A binder for this site on a YcfA family protein, from Bacteria candidate phyla, has to cover exposed hydrophobic side chains while accommodating the arginines and lysine among them. Burying the first kind is usually favorable, whereas burying a charge is costly unless a partner is supplied. Every structure and verdict here came from computational prediction, with no affinity measured.

Target sequence: MPKIPTLKSREVEHILERAGFVFIRQKGSHRMYIQGMRAVVLPWHTKDLRKGTLSNIIARSGLSVEEFLNLR

Starting antibody Fv: VH: QVQLVQSGAEVKKPGASVKVSCKASGYTFTKSFINWVRQAPGQGLEWMGWIELKRGRTNYAQKVQGRVTMTADTSTSTAYMDLRSLRSDDTAVYYCARMLVESDDDDYEYKAVWGQGTTVTVSS VL: DIVMTQTPLSLSVTPGQPASISCKSSQSGNPLINRFTIYWYLQKPGQPPQLLIYEMSNRASGVPDRFSGSGSGTDFTLKISRVEAEDVGIYYCMQISQKEDTFGQGTKVEIK

Predicted structure:
């Protein structure tokens, strides 16, 4: 299994946008994205995302880890 | 509060086309997606596709690919689903729906808003 | 193609008793079929569908806590801890994917 690298919120936002997610709003420290009936909430800060958080975001995106990372 | 209001019932002959409208109303029309779902009489729900409201990107179910066109007019906050080459098995209630993500003090809650449905009857 | 199979297709429940609905994928072991892709809807008689559960186990806005969802692998379950008269209708699971969204065939829940 490919190892998930460390990523920051801006990097994940770019990946989500390239995957076809649309930013709908920010509330507090979280940004909300939708594609079809799928939604992803992304913590918005300058630190590396925790591995568990990133893993859940990838799973919510509907992309495999490989597909997600290829959209970097 | 967001509502989706659909156009009225349609009766069509085989081979014709139908165009169903779905107008968003309320104080906010956010960039989002409209999903189209249909339900034949006595049958379950069938997803047909979605359209991204701002840029018009679409994703269609394979079963209707080639016969469906989904469009949106952002100036009127209205989405459209045009189904061509109608067959009797296209007889159904057609729904539009959108996902909302709401947040309050402590969490994120998902909410779906559905139109009232548009009955399309295809008969000779 | 992903097929979501619901069991039972019909369920008759005495008020106040629990109910349980299963939703299973035809693609067992597919990692893209996971908790974050599973949604549950209720369609009450004469109404459009309404969202109950998103991402396997989270209740949508306004949904009472007697509704809960769970799953293991590609097998998912909706439970109603105590069925009420207002819970009558057809329950659908839905799996979303990058390609298509797929509904189960529905489970009719009746009181009696």
């Amino acid at each position: 299994m490919p190892k998930i690298p460390t990523l920051k919120s801006r990097e994940v936002e770019h990946i989500l946008e390239r995957a076809g997610f649309v930013f709908i709003r920010q509330k507090g420290s979280h940004r909300m994205y939708i594609q079809g009936m799928r939604a992803v909430v992304l913590p918005w800060h300058t630190k590396d995302l925790r591995k568990g958080t990133l893993s859940n975001i990838i799973a919510r995106s509907g992309l495999s880890v490989e597909e997600f990372l290829n959209l970097r | 509060q967001v509502q989706l209001v659909q156009s009225g019932a349609e009766v069509k002959k085989p081979g014709a086309s139908v165009k169903v409208s779905c107008k968003a109303s309320g104080y906010t029309f956010t960039k989002s997606f409209i999903n189209w779902v249909r339900q034949a009489p006595g049958q379950g729900l069938e997803w047909m596709g979605w359209i991204e409201l701002k840029r018009g990107r679409t994703n269609y179910a394979q079963k209707v690919q080639g016969r469906v066109t989904m469009t949106a007019d952002t100036s009127t906050s209205t989405a459209y689903m045009d189904l061509r080459s109608l067959r009797s098995d296209d007889t159904a209630v057609y729904y539009c729906a959108r996902m909302l993500v709401e947040s309050d003090d402590d969490d994120y809650e998902y909410k779906a808003v559905w139109g009232q449905g548009t009955t399309v009857t295809v008969s000779s | 193609d992903i097929v979501m199979t619901q069991t039972p297709l019909s369920l008759s429940v005495t008020p106040g008793q629990p109910a349980s609905i299963s939703c299973k994928s035809s693609q067992s072991g597919n990692p893209l079929i996971n908790r974050f892709t599973i949604y549950w809807y209720l369609q009450k008689p004469g109404q459009p569908p309404q969202l109950l559960i998103y991402e396997m186990s989270n209740r949508a806005s306004g949904v009472p806590d007697r509704f809960s969802g769970s799953g293991s692998g590609t097998d998912f379950t909706l439970k109603i801890s105590r069925v009420e008269a207002e819970d009558v209708g057809i329950y659908y699971c839905m799996q979303i994917s990058q390609k298509e969204d797929t509904f189960g065939q529905g489970t009719k829940v009746e009181i009696k």

H: and L: mark the antibody's heavy and light chains, and unprefixed residues belong to the target. Numbering is sequential along each chain.

In the starting model, CDR-H3 lay along the target strands carrying R25, K27, H30 and M32. Both chains surrounded the loop at G36 and M37, and the light chain met the helix bearing A59 and R60. This design served as the current lead until a variant outperformed it.

The first step made L:D101E in CDR-L3, and computed binding went down. The aspartate had only grazed M37, whereas the longer glutamate packed against it and hydrogen-bonded to its backbone. However, L:M94 lost M37 and L:Q98 lost its bond to the S61 backbone, suggesting that the extra reach disturbed its neighbors.

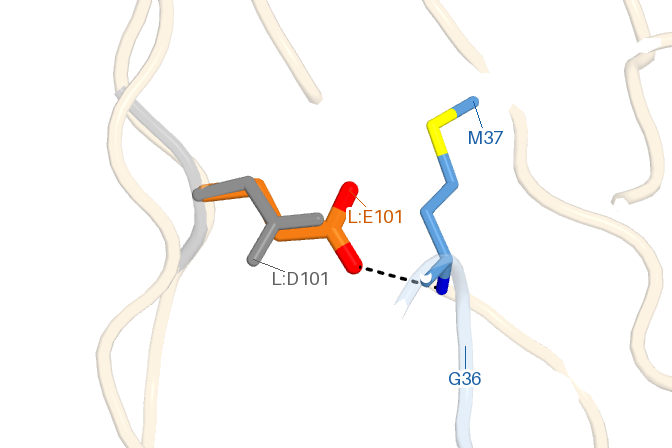
L:D101E beside G36 and M37, with the old side chain gray, the new one orange and target residues blue. Each close-up shows one of several predicted models, with close polar atoms joined by dashes; the description keeps to bonds found in a majority of the models.

With L:L32F in CDR-L1, the design underperformed in silico. The leucine had brushed G62, L63 and S64, and the phenylalanine made similarly faint contact with S55 and A59. The ring found no firm seat, while L:I96 lost its packing on M37.

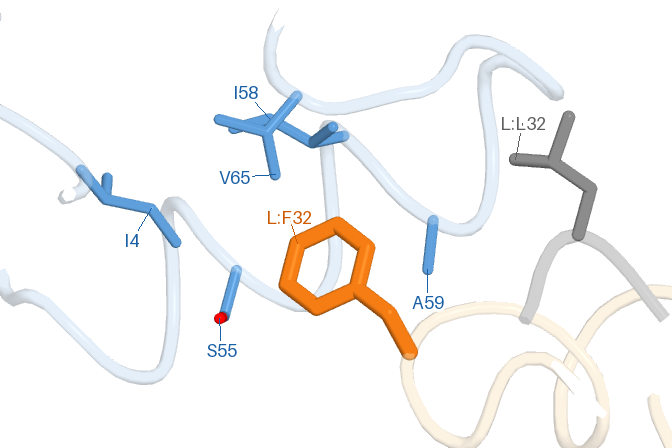
L:L32F near I4, S55, I58, A59 and V65, with the old binder overlaid on the new pose.

Combining L:L32G, L:N34I and L:F36A in CDR-L1 sent computed binding down. Of the original residues, only L:F36 had packed firmly, against N56, A59 and R60. Removing its ring was a plausible cause, but the variant could not be placed reliably and the substitutions could not be separated.

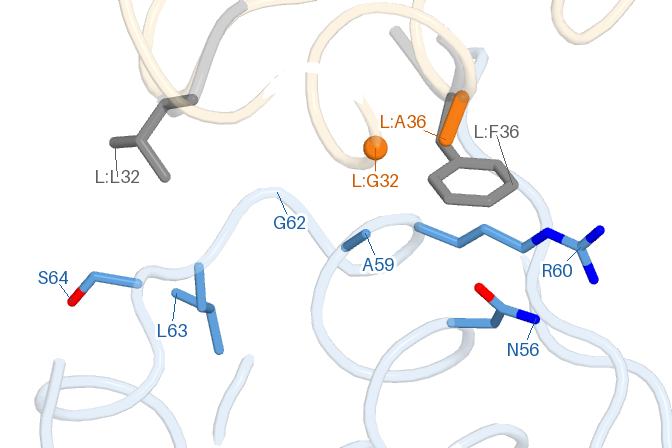
L:F36A and L:L32G with N56, A59, R60, G62, L63 and S64.

The next step joined H:W50R, H:E102D and H:Y110D, and it underperformed badly in silico. H:W50 in CDR-H2 had covered Q35 and G36. In CDR-H3, H:Y110 had packed against A39 and bonded to its backbone, while H:E102 only skimmed R25. No dependable pose emerged, perhaps because charged groups had replaced broad aromatic surfaces.

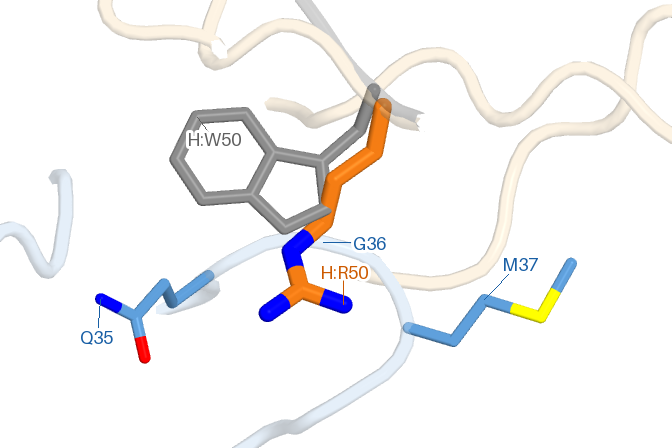
H:W50R near Q35, G36 and M37, with the variant overlaid on the earlier pose.

After H:F33L in CDR-H1, computed binding went down sharply. The phenylalanine had spanned V22, I34, Q35 and G36, and the leucine variant had no trustworthy placement. This lead's arrangement apparently relied on the larger ring.

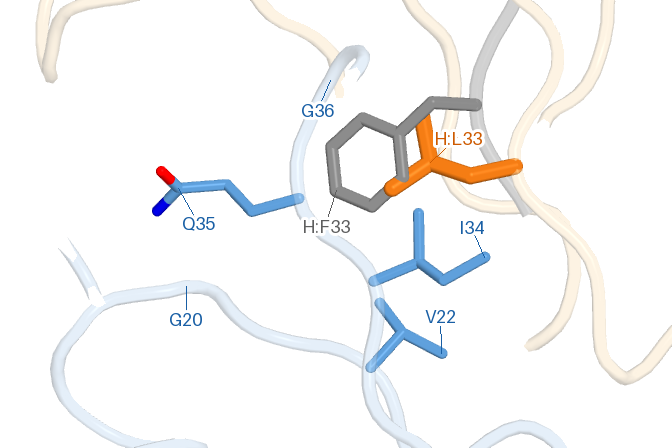
H:F33L with G20, V22, I34, Q35 and G36.

Together, H:Y108L, L:F36L and L:D101S underperformed the current lead in silico. In CDR-H3, H:L108 kept V41 but gave up the tyrosine's packing on H30 and M32 and, lacking a hydroxyl, its hydrogen bond to H30. L:L36 held A59 and R60 but lost N56, and L:S101 made no lasting contact. A new backbone bond from L:I96 to R38 seemingly did not offset the thinner packing.

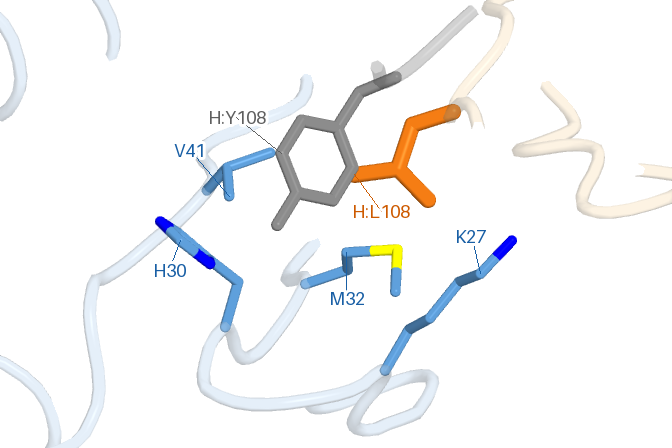
H:Y108L with K27, H30, M32 and V41.

The CDR-H3 substitution H:S103K brought computed binding down. Lysine preserved the serine's backbone bond to K27 and its contact with M32, and added packing on K27, so the contacts did not explain the decline. Repulsion from R25 and K27 was one possibility.

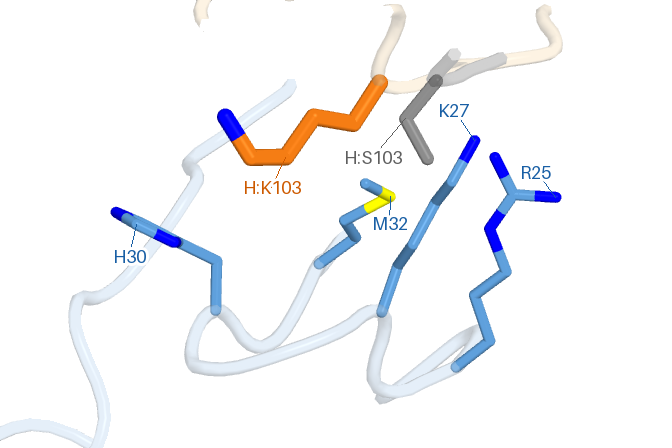
H:S103K among R25, K27, H30 and M32.

When H:S103F, H:D104I and L:S97E came together, computed binding went down. H:F103 leaned on R25 and K27 but lacked the serine's backbone bond, H:I104 lost the aspartate's faint touch on K27, and L:E97 kept the backbone bond to R38. H:D105 took over bonding to K27, yet H:V101 lost its bond to R25 and L:Q98 released S61 and G62, possibly a poor trade overall.

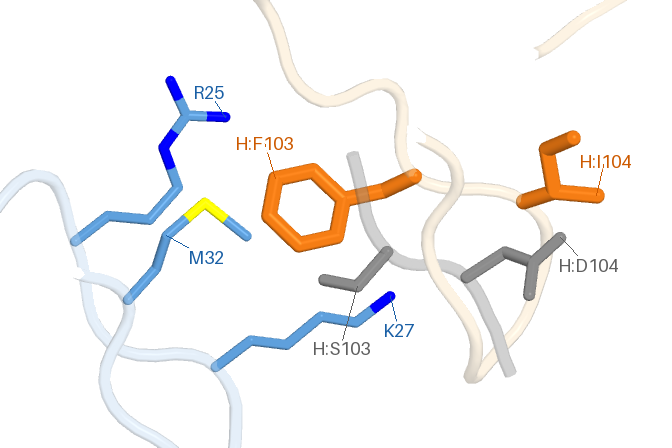
H:S103F and H:D104I with R25, K27 and M32.

A variant carrying H:F33N, H:E52Y and H:Y108K underperformed by a wide margin in silico. It altered both the patch where H:F33 and H:E52 met V22 and the one where H:Y108 met H30, M32 and V41. Its pose was too uncertain to read, and no single substitution could be blamed.

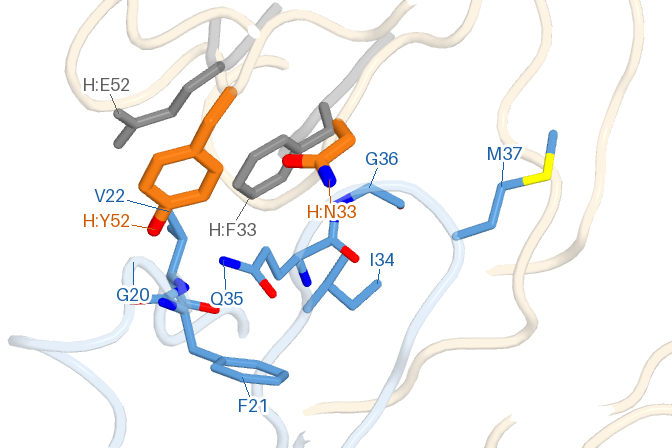
H:F33N and H:E52Y near V22, I34, Q35 and G36, with the variant overlaid on the earlier pose.

L:I96Y in CDR-L3 left computed binding essentially unchanged. Tyrosine kept the isoleucine's packing on R38 but exchanged M37 for a hydrogen bond to the R60 backbone. Elsewhere, L:D101 gained a salt bridge with R38 while L:M94 lost M37. Gains and losses appeared to cancel, and the substitution was not kept.

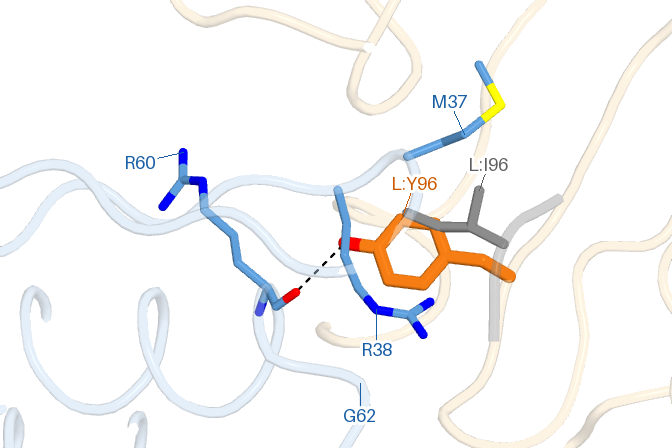
L:I96Y with M37, R38, R60 and G62.

On its own, L:F36L drove computed binding far down. The ring had rested on the helix at N56, A59 and R60, and no credible pose was found without it, suggesting that a flat face suited this surface. The same substitution had cost less alongside H:Y108L and L:D101S, a warning against assuming that effects add up.

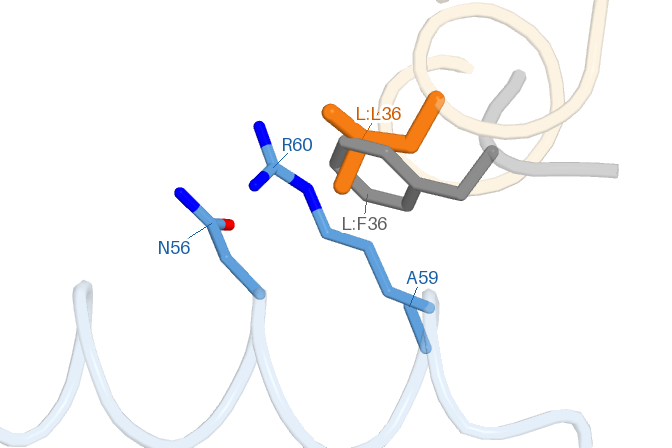
L:F36L with N56, A59 and R60.

The step combining H:E102D, H:S103I and H:Y108E outperformed the starting design in silico and became the current lead. H:I103 packed on M32 without the serine's bond to K27, and neither H:D102 nor H:E108 held a steady contact. The pose shifted: H:L100 reached I34 and H:Y110 moved from A39 to I24 and R25, while H:N35 left M37 and H:V101 lost its bond to R25. New packing and a more acidic CDR-H3 facing a basic surface may have helped, though no substitution was isolated.

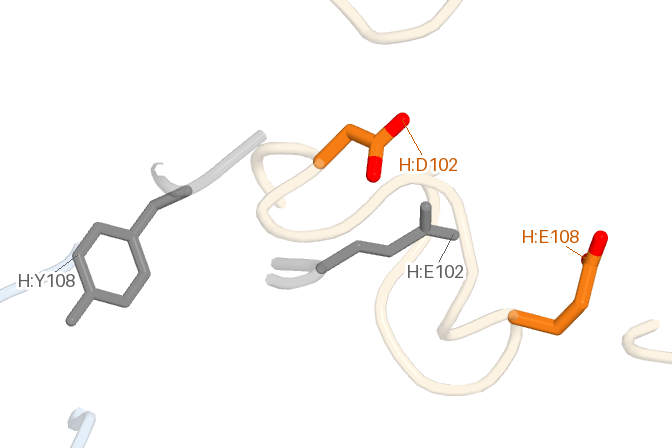
H:Y108E and H:E102D, with the old binder overlaid on the new pose and no target residue near enough to draw.

Built on that lead, H:A112V in CDR-H3 underperformed in silico. Valine reached M37, where alanine had made no stable contact, but the pose moved again. Although H:N35 regained M37, H:L100 and H:Y110 lost their newly acquired packing, so the added bulk may have displaced a more favorable arrangement.

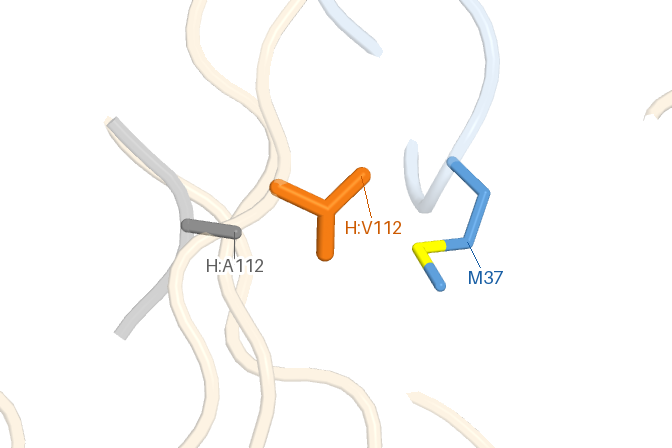
H:A112V beside M37.

With H:M99L, H:Y110W and L:I96V, computed binding went down. Each replacement kept its predecessor's partners: M37 for H:L99, I24 and R25 for H:W110, and M37 and R38 for L:V96. L:L32 even gained A59, leaving the decline unexplained by contacts.

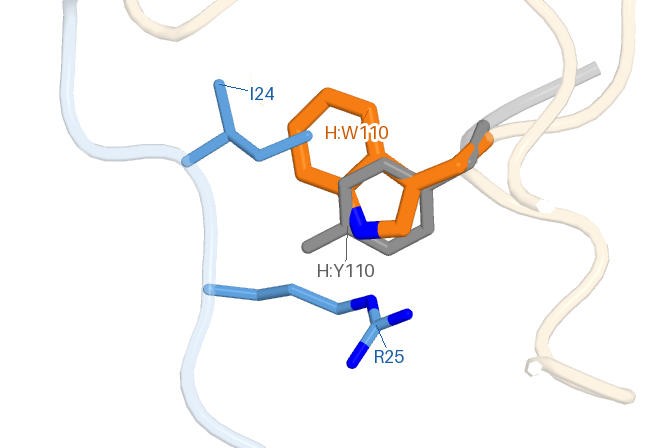
H:Y110W with I24 and R25.

The set H:K31R, L:F36M and L:T37S underperformed the current lead in silico. H:R31 in CDR-H1 stayed at the fringe near F23 and I24, and L:S37 lost a slight contact with R38. L:M36 still covered A59 and R60, though a flexible methionine may have been a poorer match than a rigid ring.

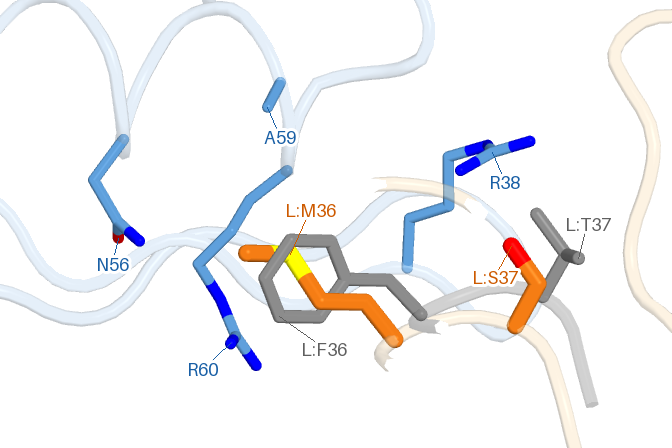
L:F36M and L:T37S with R38, N56, A59 and R60.

Next came H:S32L, L:N34D and L:S97K, and computed binding went down. H:L32 and L:D34 lost glancing contacts with I34 and A59, respectively, while L:K97 remained at the edge of R38. Gains elsewhere, including H:I103 on R25, made the result hard to explain, although lysine beside R38 could have been repulsive.

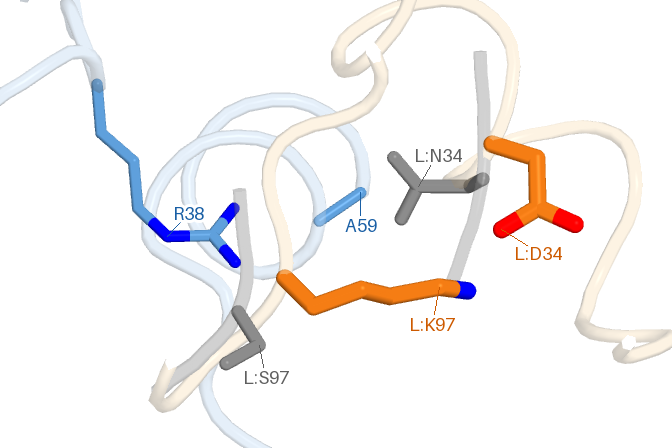
L:S97K and L:N34D with R38 and A59.

Introducing H:R57L, H:D104Q and L:E55Y gave a design that underperformed in silico. H:L57 in CDR-H2 lost G20, and H:Q104 lost the aspartate's salt bridge with K27, which H:D105 picked up. In CDR-L2, L:Y55 packed on R60 and bonded to the A39 backbone but could not replace the glutamate's salt bridge with R60. Removing acids from opposite basic residues probably contributed.

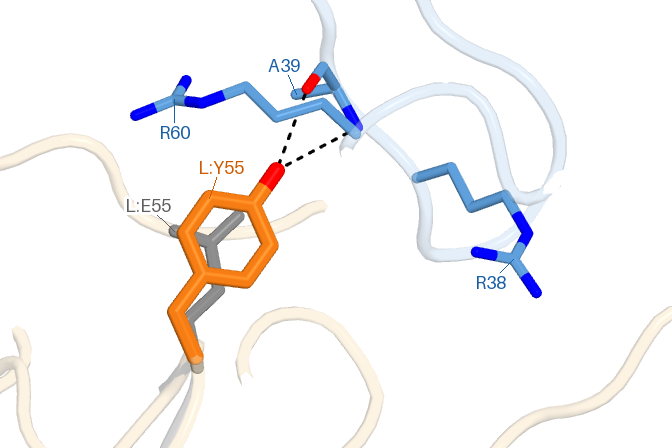
L:E55Y with R38, A39 and R60.

H:F33L was then tried on the current lead, and computed binding went up, so it was carried forward. Leucine retained only G36 from the ring's contacts, and the pose shifted. In CDR-H2, H:K54 replaced H:E52 on V22 and bonded to the F23 backbone, while H:R55 bonded to the G20 backbone. H:Y110 lost I24 and L:M94 lost M37. Since this substitution had been so damaging earlier, the remodeled CDR-H3 presumably allowed a pose in which a smaller side chain was useful.

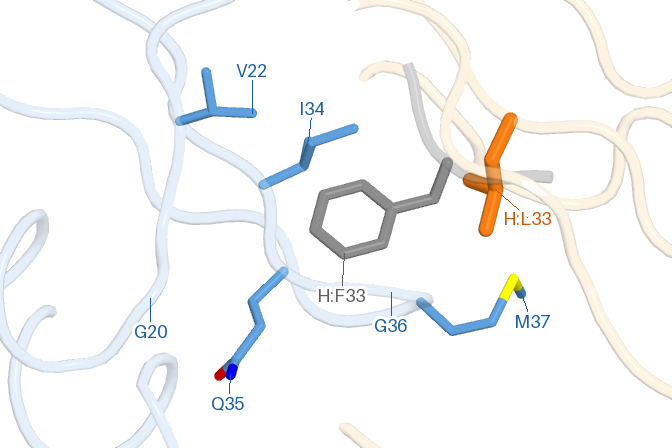
H:F33L with G20, V22, I34, Q35, G36 and M37.

The best design overall thus carried H:F33L, H:E102D, H:S103I and H:Y108E. It far outperformed the start in silico, with moderate confidence in its predicted interface.

Final sequence: VH: QVQLVQSGAEVKKPGASVKVSCKASGYTFTKSLINWVRQAPGQGLEWMGWIELKRGRTNYAQKVQGRVTMTADTSTSTAYMDLRSLRSDDTAVYYCARMLVDIDDDDEEYKAVWGQGTTVTVSS VL: DIVMTQTPLSLSVTPGQPASISCKSSQSGNPLINRFTIYWYLQKPGQPPQLLIYEMSNRASGVPDRFSGSGSGTDFTLKISRVEAEDVGIYYCMQISQKEDTFGQGTKVEIK

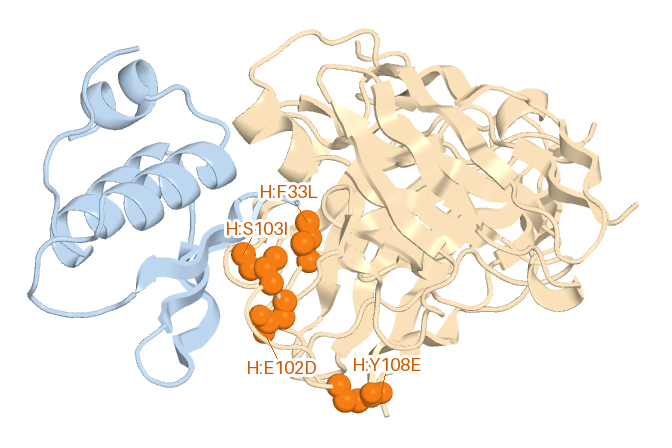
The final complex, with the target pale blue, the binder pale orange and side chains that differ from the start as orange spheres.

The predictions favored a binder that paired acids with the target's basic residues and laid hydrophobic side chains between them. In the final model, H:D102 and H:D104 formed salt bridges with R25, H:D105 with K27, and L:E55 with R60. Aliphatic H:M99, H:L100 and L:I96 surrounded M37, and H:I103 packed against A39, V40, V41 and R60. Aromatic faces suited H:W50 over G36, H:Y110 against R25 and, on the clearest evidence, L:F36 on the helix. Long, hydrogen-bonding H:K54 and H:R55 held the backbone around V22.

The predictions disfavored shrinking L:F36, placing lysine at H:103, and enlarging L:D101 or H:A112 beside M37. Less certainly, they argued against removing the acids facing K27 and R60. At H:33 the preferred size depended on context, with phenylalanine favored alongside the original CDR-H3 and leucine alongside the remodeled one.